The target was signal peptidase I, with this sequence: MSRRPTIRLIGSHLRRIRARKTIVVATIGLGLIGFAAFGKPSPWLVWNASASAPVGLYRVASRSPARGDLVLVRPPRPVADLAAERFYLPSNVPLVKRLAALPGEHVCTFGDAIIIGGEIAARRLATDTQHRPLPWWNACRKLAADEVFLLGSDKDRSFDSRYFGPVPTENIIGRLVPLWTE

The starting design was a minibinder of 71 residues: SEEIKEIIKLFRKIAAHPKFKANIIIYTPGDGFNVALYSKETWKGVEVWESTDNDDLIKVLKEILKLVRAH

Structure prediction before any mutation:
Amino acid sequence: MSRRPTIRLIGSHLRRIRARKTIVVATIGLGLIGFAAFGKPSPWLVWNASASAPVGLYRVASRSPARGDLVLVRPPRPVADLAAERFYLPSNVPLVKRLAALPGEHVCTFGDAIIIGGEIAARRLATDTQHRPLPWWNACRKLAADEVFLLGSDKDRSFDSRYFGPVPTENIIGRLVPLWTE
Amino acid sequence: SEEIKEIIKLFRKIAAHPKFKANIIIYTPGDGFNVALYSKETWKGVEVWESTDNDDLIKVLKEILKLVRAH
């Protein structure tokens, strides 16, 4: 049966969700609340339209990624909240980014620059396209055992670790392997 | 496969539009998919389509193509 939940949000954040048969026989509601937290299916394929990687179709692989790998990442909650508030991304949309630094590697900031391996890996903007201040993560330290640093491929409009810092390794959903790209 | 070729063709047509782009996450078979349409100009989300039936994907992509062509 095709479920079509339909939700339409007006303004800069519109969603059209196919209506679902509401399992709102809701009377077993506590299980349903917990179910929403656990009910996400496993991603299998991704079409990437972002500038972080070649546009195209990718398979999600569950193996431990290496530095430079393209990964699908669930943004940490504060990051997701900011992105939704500012309408950068819907709150449940994962990011496609490259692993720029792994656990145990040093990441330093110097002015607007992010320094990894002694080289400038990215630069930061002070404001977004609507002149709102972008957060700057400022540190010079080794990443913890459970941290990674994520960067898009470009130095301009990638909302990534240059602004919100390292993310937990558990937030990596999987490594993206190209099936067809432009 | 033929279906993947059609899916790629539709995504390329949507991506050719100057104002929009789309990302999709397809879940394991039987678990559906999620398609998000974005503005190229502002990184703002425009609309999201969800389905629990992977067989709806081509139909949804055609609907999205109609939508972007109207704008």

At the site, the binder's first strand ran alongside a target strand, with backbone hydrogen bonds from binder I26 and T28 to target W44 and S42. The binder's first helix rested on target W47 and W180, a loop reached target L89, and the third strand made a salt bridge with target R8. All structures here were computed, and each verdict on binding was a prediction from scoring a modeled interface, with nothing measured. Every candidate was built on the best design so far, the incumbent, and compared with it.

The first candidate changed W to D at position 43, and it scored below the start. The binder's tryptophan had lain against target L89, and with aspartate there, no reliable pose emerged. Losing this loop's hydrophobic contact probably accounted for the drop.

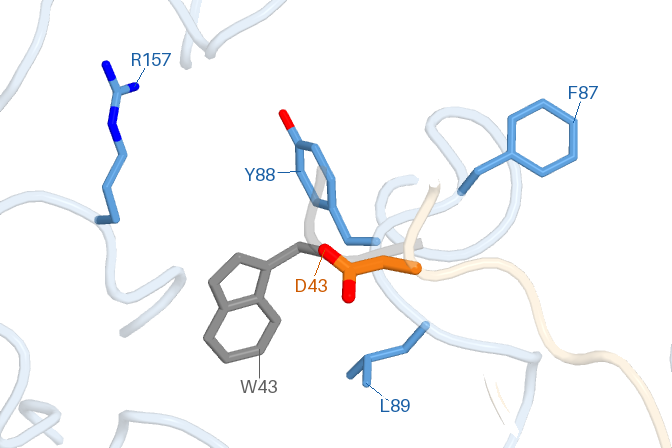
W to D at position 43 near target F87, Y88, L89 and R157, with the old side chain gray, the new one orange and target residues blue. The close-ups each come from a single predicted structure, whose polar contacts are dashed; a bond that most other predictions lack is treated as absent in the text.

Next came E to L at position 47, S to A at 51 and V to M at 60, which together were far inferior by the score. Binder E47 had paired with target R8 and binder S51 had touched target R18, while position 60 had no steady partner. The variant could not be placed with confidence, and no single mutation could be blamed.

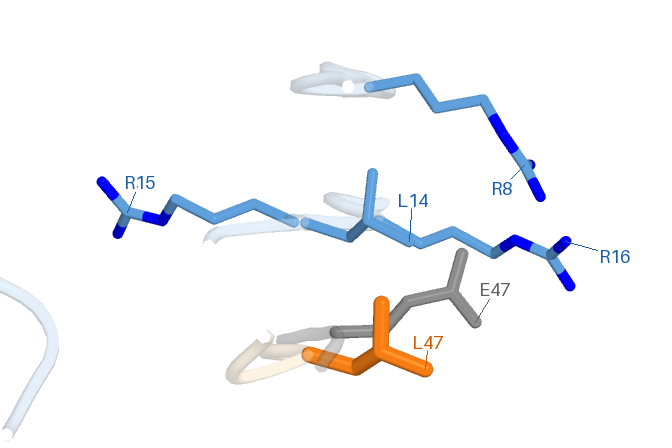
E to L at position 47, overlaid on the earlier pose beside target R8, L14, R15 and R16.

Changing N to I at position 23, Y to V at 27 and D to E at 56 was expected to hurt. Binder N23 had grazed target residues 47 to 50, binder Y27 had rested on target P41, and position 56 had made no lasting contact. Aromatic rings sit well on proline, so losing the tyrosine may have mattered, but the new pose was too uncertain to tell.

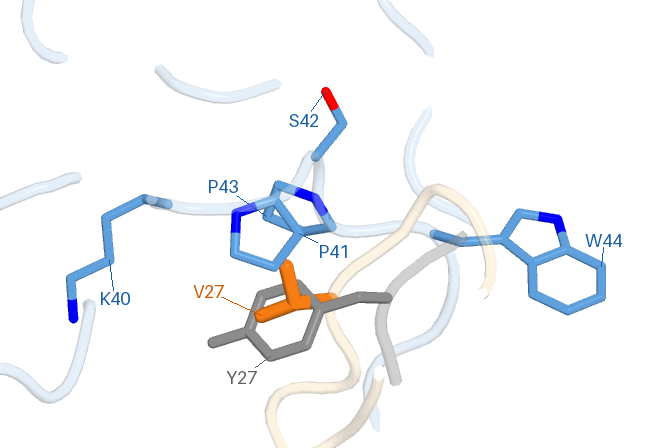
Y to V at position 27, overlaid on the earlier pose near target P41, S42 and P43.

In the first helix, I to V at position 8 with F to W at 11 underperformed in silico. The smaller residue at 8 traded target W180 for W47, while the larger ring at 11 spread from target W47 onto N48, A49 and V55. The binder shifted, and its W43 picked up target Y88, L134 and S158. These added contacts did not explain the decline.

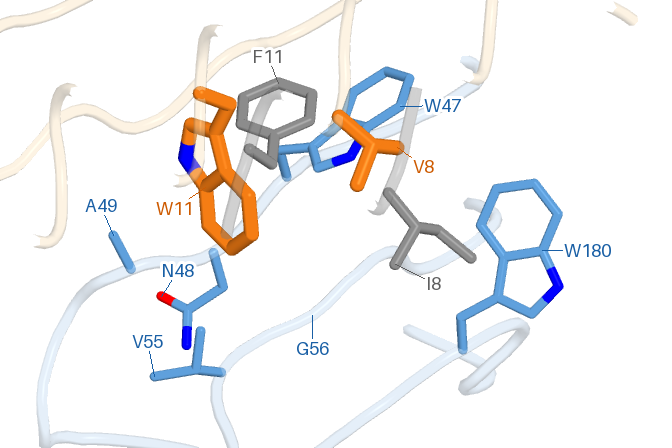
F to W at position 11 and I to V at 8, with target W47, V55 and W180.

A candidate combining A to K at position 22, I to V at 24 and E to V at 47 scored far below the incumbent. Binder A22 and I24 had skimmed the target strand around W47, and binder E47 had held the salt bridge to target R8. Without a dependable new pose, the cause remained unresolved.

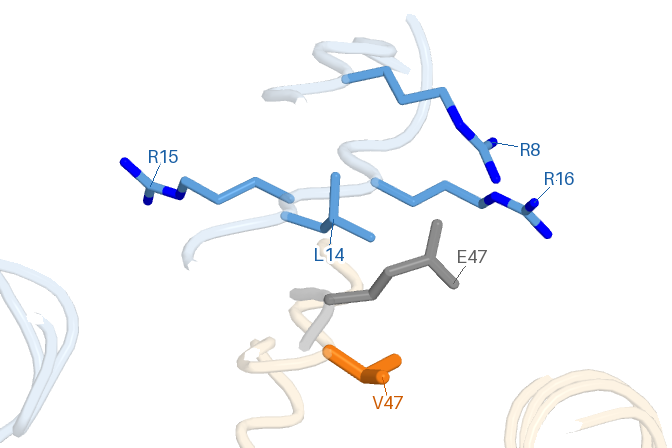
E to V at position 47, overlaid on the earlier pose beside target R8 and L14.

With V to Y at position 48, the score was essentially unchanged. The valine, on the binder's third strand, had no steady target contact, and the tyrosine only brushed target I7 in a shifted pose. The start remained the incumbent.

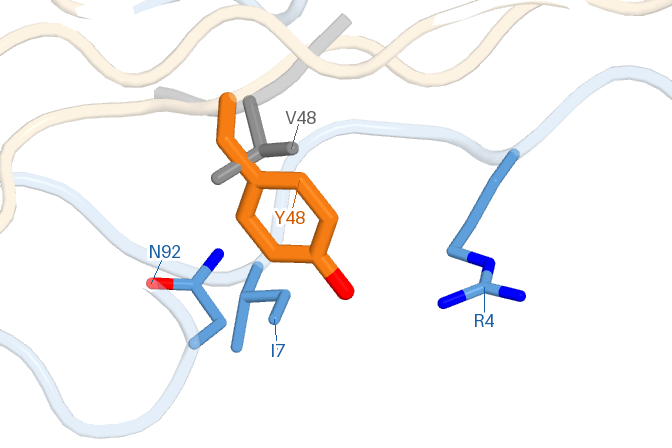
V to Y at position 48 near target R4, I7 and N92, with the old binder overlaid on the new pose.

Then W to D at position 43 was paired with K to L at 44, and this candidate outperformed the start in silico, becoming the incumbent. The aspartate only grazed target F87 and Y88, but the leucine settled against both and against Q130, where lysine had found no stable partner. As the pose moved, binder G45 made a backbone hydrogen bond with target F87, and binder V48 met target P90. Since the aspartate alone had scored lower, the leucine made the difference, probably by giving the loop a new hydrophobic anchor.

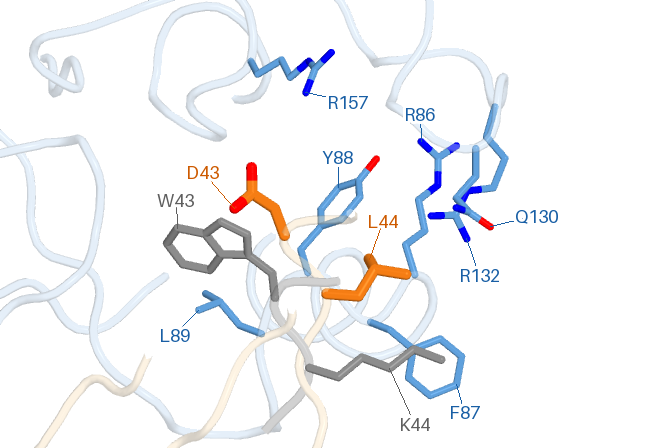
K to L at position 44 and W to D at 43, with target F87, Y88, Q130 and R157.

The mutations R to K at position 12, W to F at 49 and I to V at 64 scored level with the incumbent and were not kept. Although the pose shifted, lysine lay on target W180 as arginine had, and the other two positions had no consistent target contact before or after.

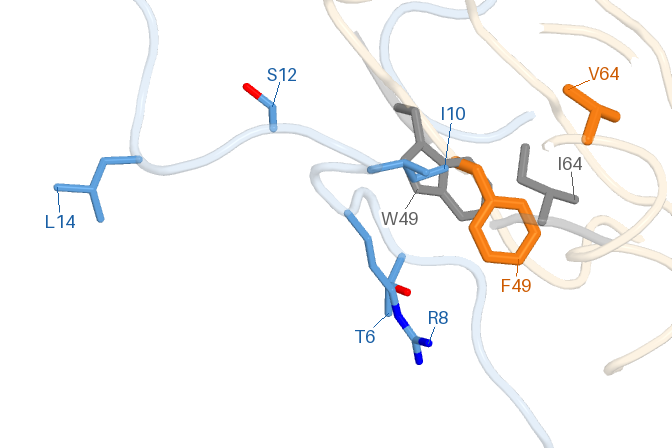
W to F at position 49 and I to V at 64, with target R8, I10 and L14.

Combining R to V at position 12 with N to W at 23 was predicted to diminish binding sharply. Binder R12 had leaned on target W180, and binder N23 had hydrogen bonded to the backbone of target A49 and S50. No trustworthy pose resulted. Valine may have suited the helix poorly, or tryptophan may have crowded the target loop, but neither was tested alone.

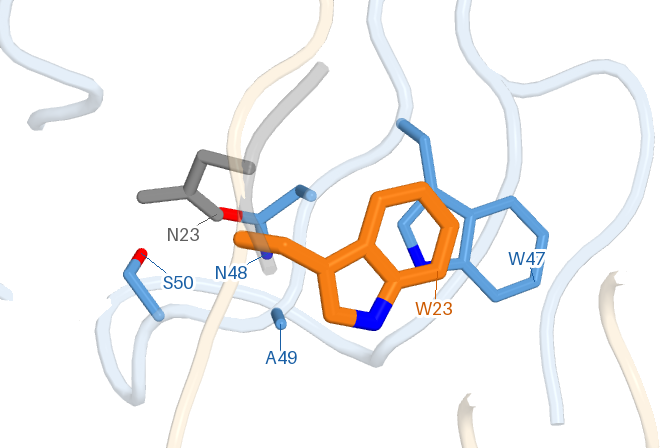
N to W at position 23, overlaid on the earlier pose beside target W47, N48, A49 and S50.

Changing I to F at position 26, D to E at 31 and S to T at 51 made little difference to the score. Position 26 kept its backbone bonds to target W44 and L45, position 31 stayed on target P41, and the threonine lightly touched target L32 and F35. The shifted binder also set its F11 on target L57 and its T28 on target S42, yet the incumbent stood.

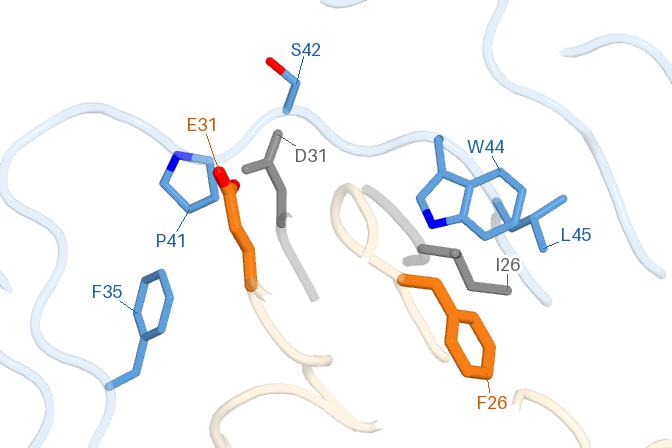
I to F at position 26 and D to E at 31 near target P41, W44 and L45, with the old binder overlaid on the new pose.

The single mutation G to V at position 45 was far superior by the score and was carried forward. Glycine had offered only its backbone hydrogen bond with target F87. Valine kept that bond and nestled against target I23, F87, L89 and P90, while binder Y38 left target P90 as the pose adjusted. The likely benefit was covering a hydrophobic patch that glycine, lacking a side chain, could not fill.

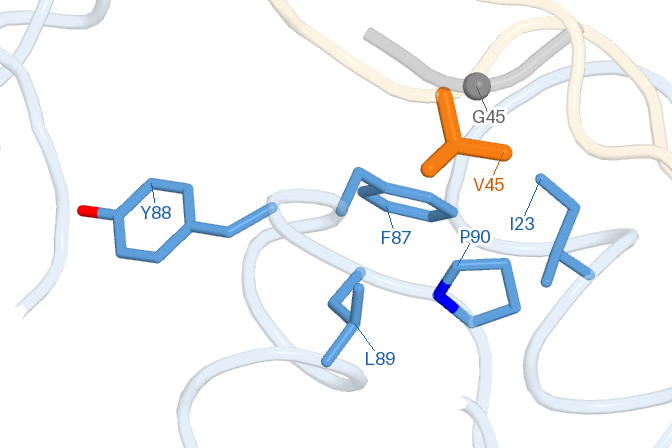
G to V at position 45, among target I23, F87, L89 and P90.

Next, A to D at position 15 scored above the incumbent and replaced it. Alanine had scarcely reached target V55, whereas aspartate pressed against it, though close to the like charge of target E182. The binder moved, its R12 gained a salt bridge with target E182, and its N23 lost a hydrogen bond to target S50. Such mixed changes gave no clear explanation for the gain.

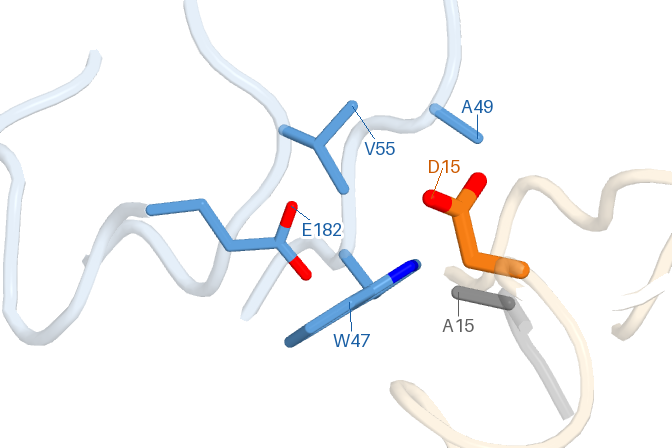
A to D at position 15, with target W47, A49, V55 and E182.

Together, I to M at position 7, K to Y at 21 and I to A at 24 were expected to help, and all were kept. Methionine reached target L57, where isoleucine had lacked a steady contact, and tyrosine covered target S50 as well as lysine's partner, A49. Alanine gave up side-chain contact with target W47 but retained the backbone bond, and binder I8, R12 and A22 all gained contacts with that tryptophan. The smaller residue may have made room for them, although the credit belonged to the set.

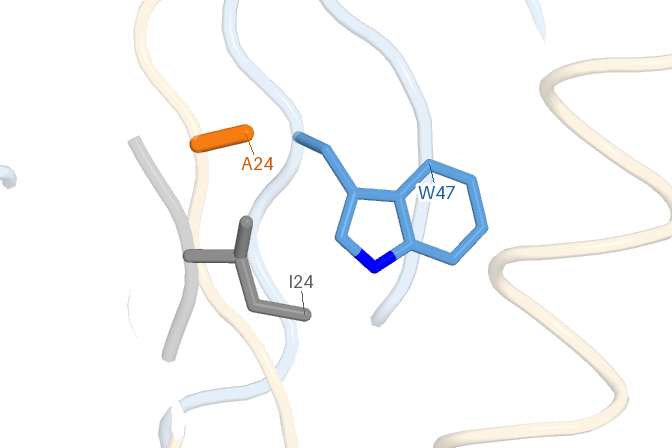
I to A at position 24, beside target W47.

The mutation N to M at position 23 was neutral by the score and was set aside. Asparagine's hydrogen bonds to target A49 and S50 gave way to methionine lying along target N48, A49, S50 and V96, and binder A22 lost its bond to target W47. The added packing plausibly offset the lost hydrogen bonds.

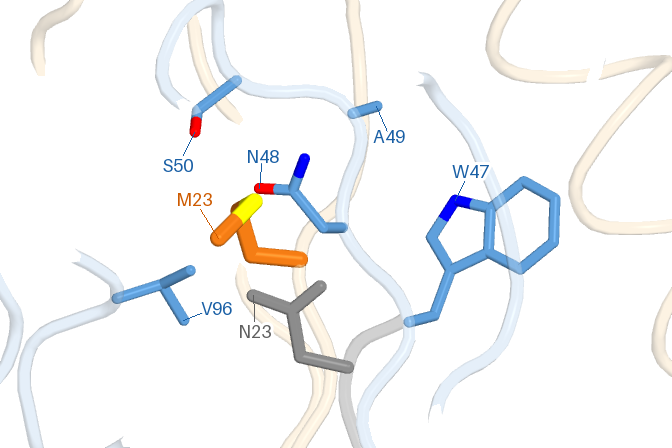
N to M at position 23, with target N48, A49, S50 and V96.

A charge reversal, E to K at position 47, roughly tied with the incumbent. Glutamate had rested against target R8, and lysine lay on target L9 instead. Binder R12 also lost its salt bridge with target E182, which suggested that this pairing contributed little.

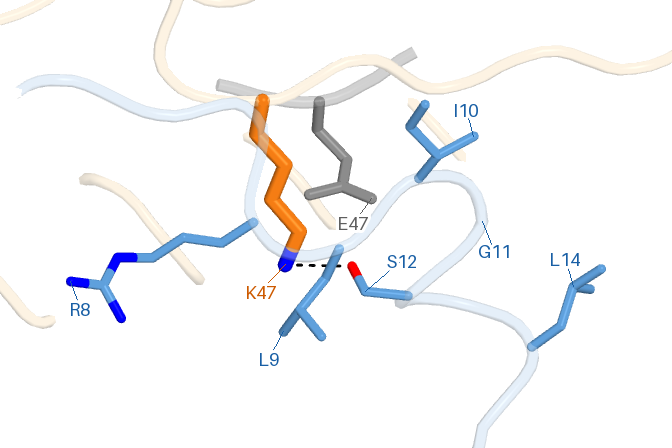
E to K at position 47, near target R8, L9 and I10.

The mutation E to S at position 47 was expected neither to help nor to hurt. The short serine gave up target R8 and only skimmed L9 in a shifted pose. In this incumbent, at least, the position seemed not to need a negative charge.

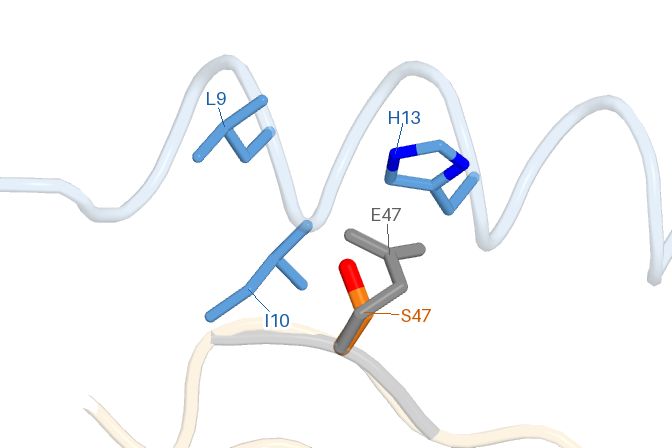
E to S at position 47 near target L9, I10 and H13, with the old binder overlaid on the new pose.

A candidate with K to R at position 40, D to A at 56 and L to I at 67 performed on a par with the incumbent in silico. Either basic residue at 40 just reached target R157, and the two positions in the second helix had no persistent target contact. The pose shifted and binder I8 and R12 came off target W47, at no evident cost.

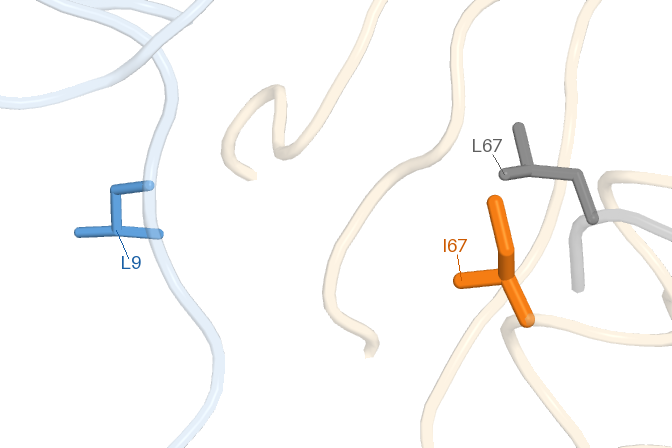
L to I at position 67, with target L9.

Changing R to N at position 12 left the score about where it had been. Asparagine still lay against target W47 and W180 but lacked the salt bridge to target E182, while binder E47 met target I7 as the pose moved. The positive charge at position 12 thus appeared dispensable.

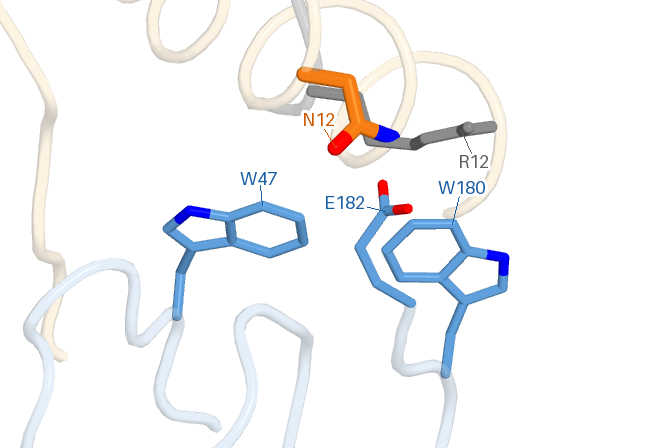
R to N at position 12, with target W47, W180 and E182.

The best design overall scored far above the start and had a confidently predicted interface. It carried M7, D15, Y21, A24, D43, L44 and V45, in this sequence: SEEIKEMIKLFRKIDAHPKFYANAIIYTPGDGFNVALYSKETDLVVEVWESTDNDDLIKVLKEILKLVRAH

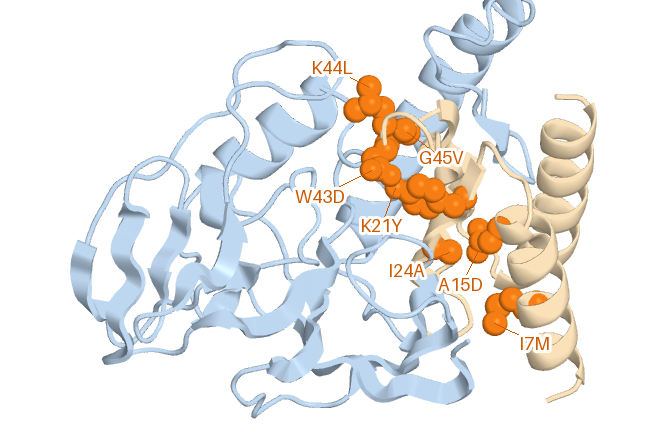
The whole final complex, with the target pale blue, the binder pale orange and side chains that differ from the start as orange spheres.

Above all, the predictions favored aliphatic side chains in the binder's loop, with L44 and V45 covering the target patch from F87 to P90. Binder D43 ended in a salt bridge with target R157, but had been unfavorable without the leucine beside it. The favored designs also paired their first strand with the target through the backbone of binder positions 24, 26 and 28, with hydrophobic I25 and aromatic Y27 resting on target prolines. Binder M7, I8 and F11 supplied a nonpolar helix face for target W47, L57 and W180. The methionine was favored as a set with aromatic Y21 and small A24, and aspartate was preferred to alanine at binder position 15 for unclear reasons.

Charge at binder positions 12 and 47 mattered little in the best design, and position 23 accepted asparagine or methionine. The predictions argued against stripping the loop of its hydrophobic anchor and, on evidence from combined mutations only, against tryptophan at binder position 11 or 23 and against trading the ring at 27 for valine.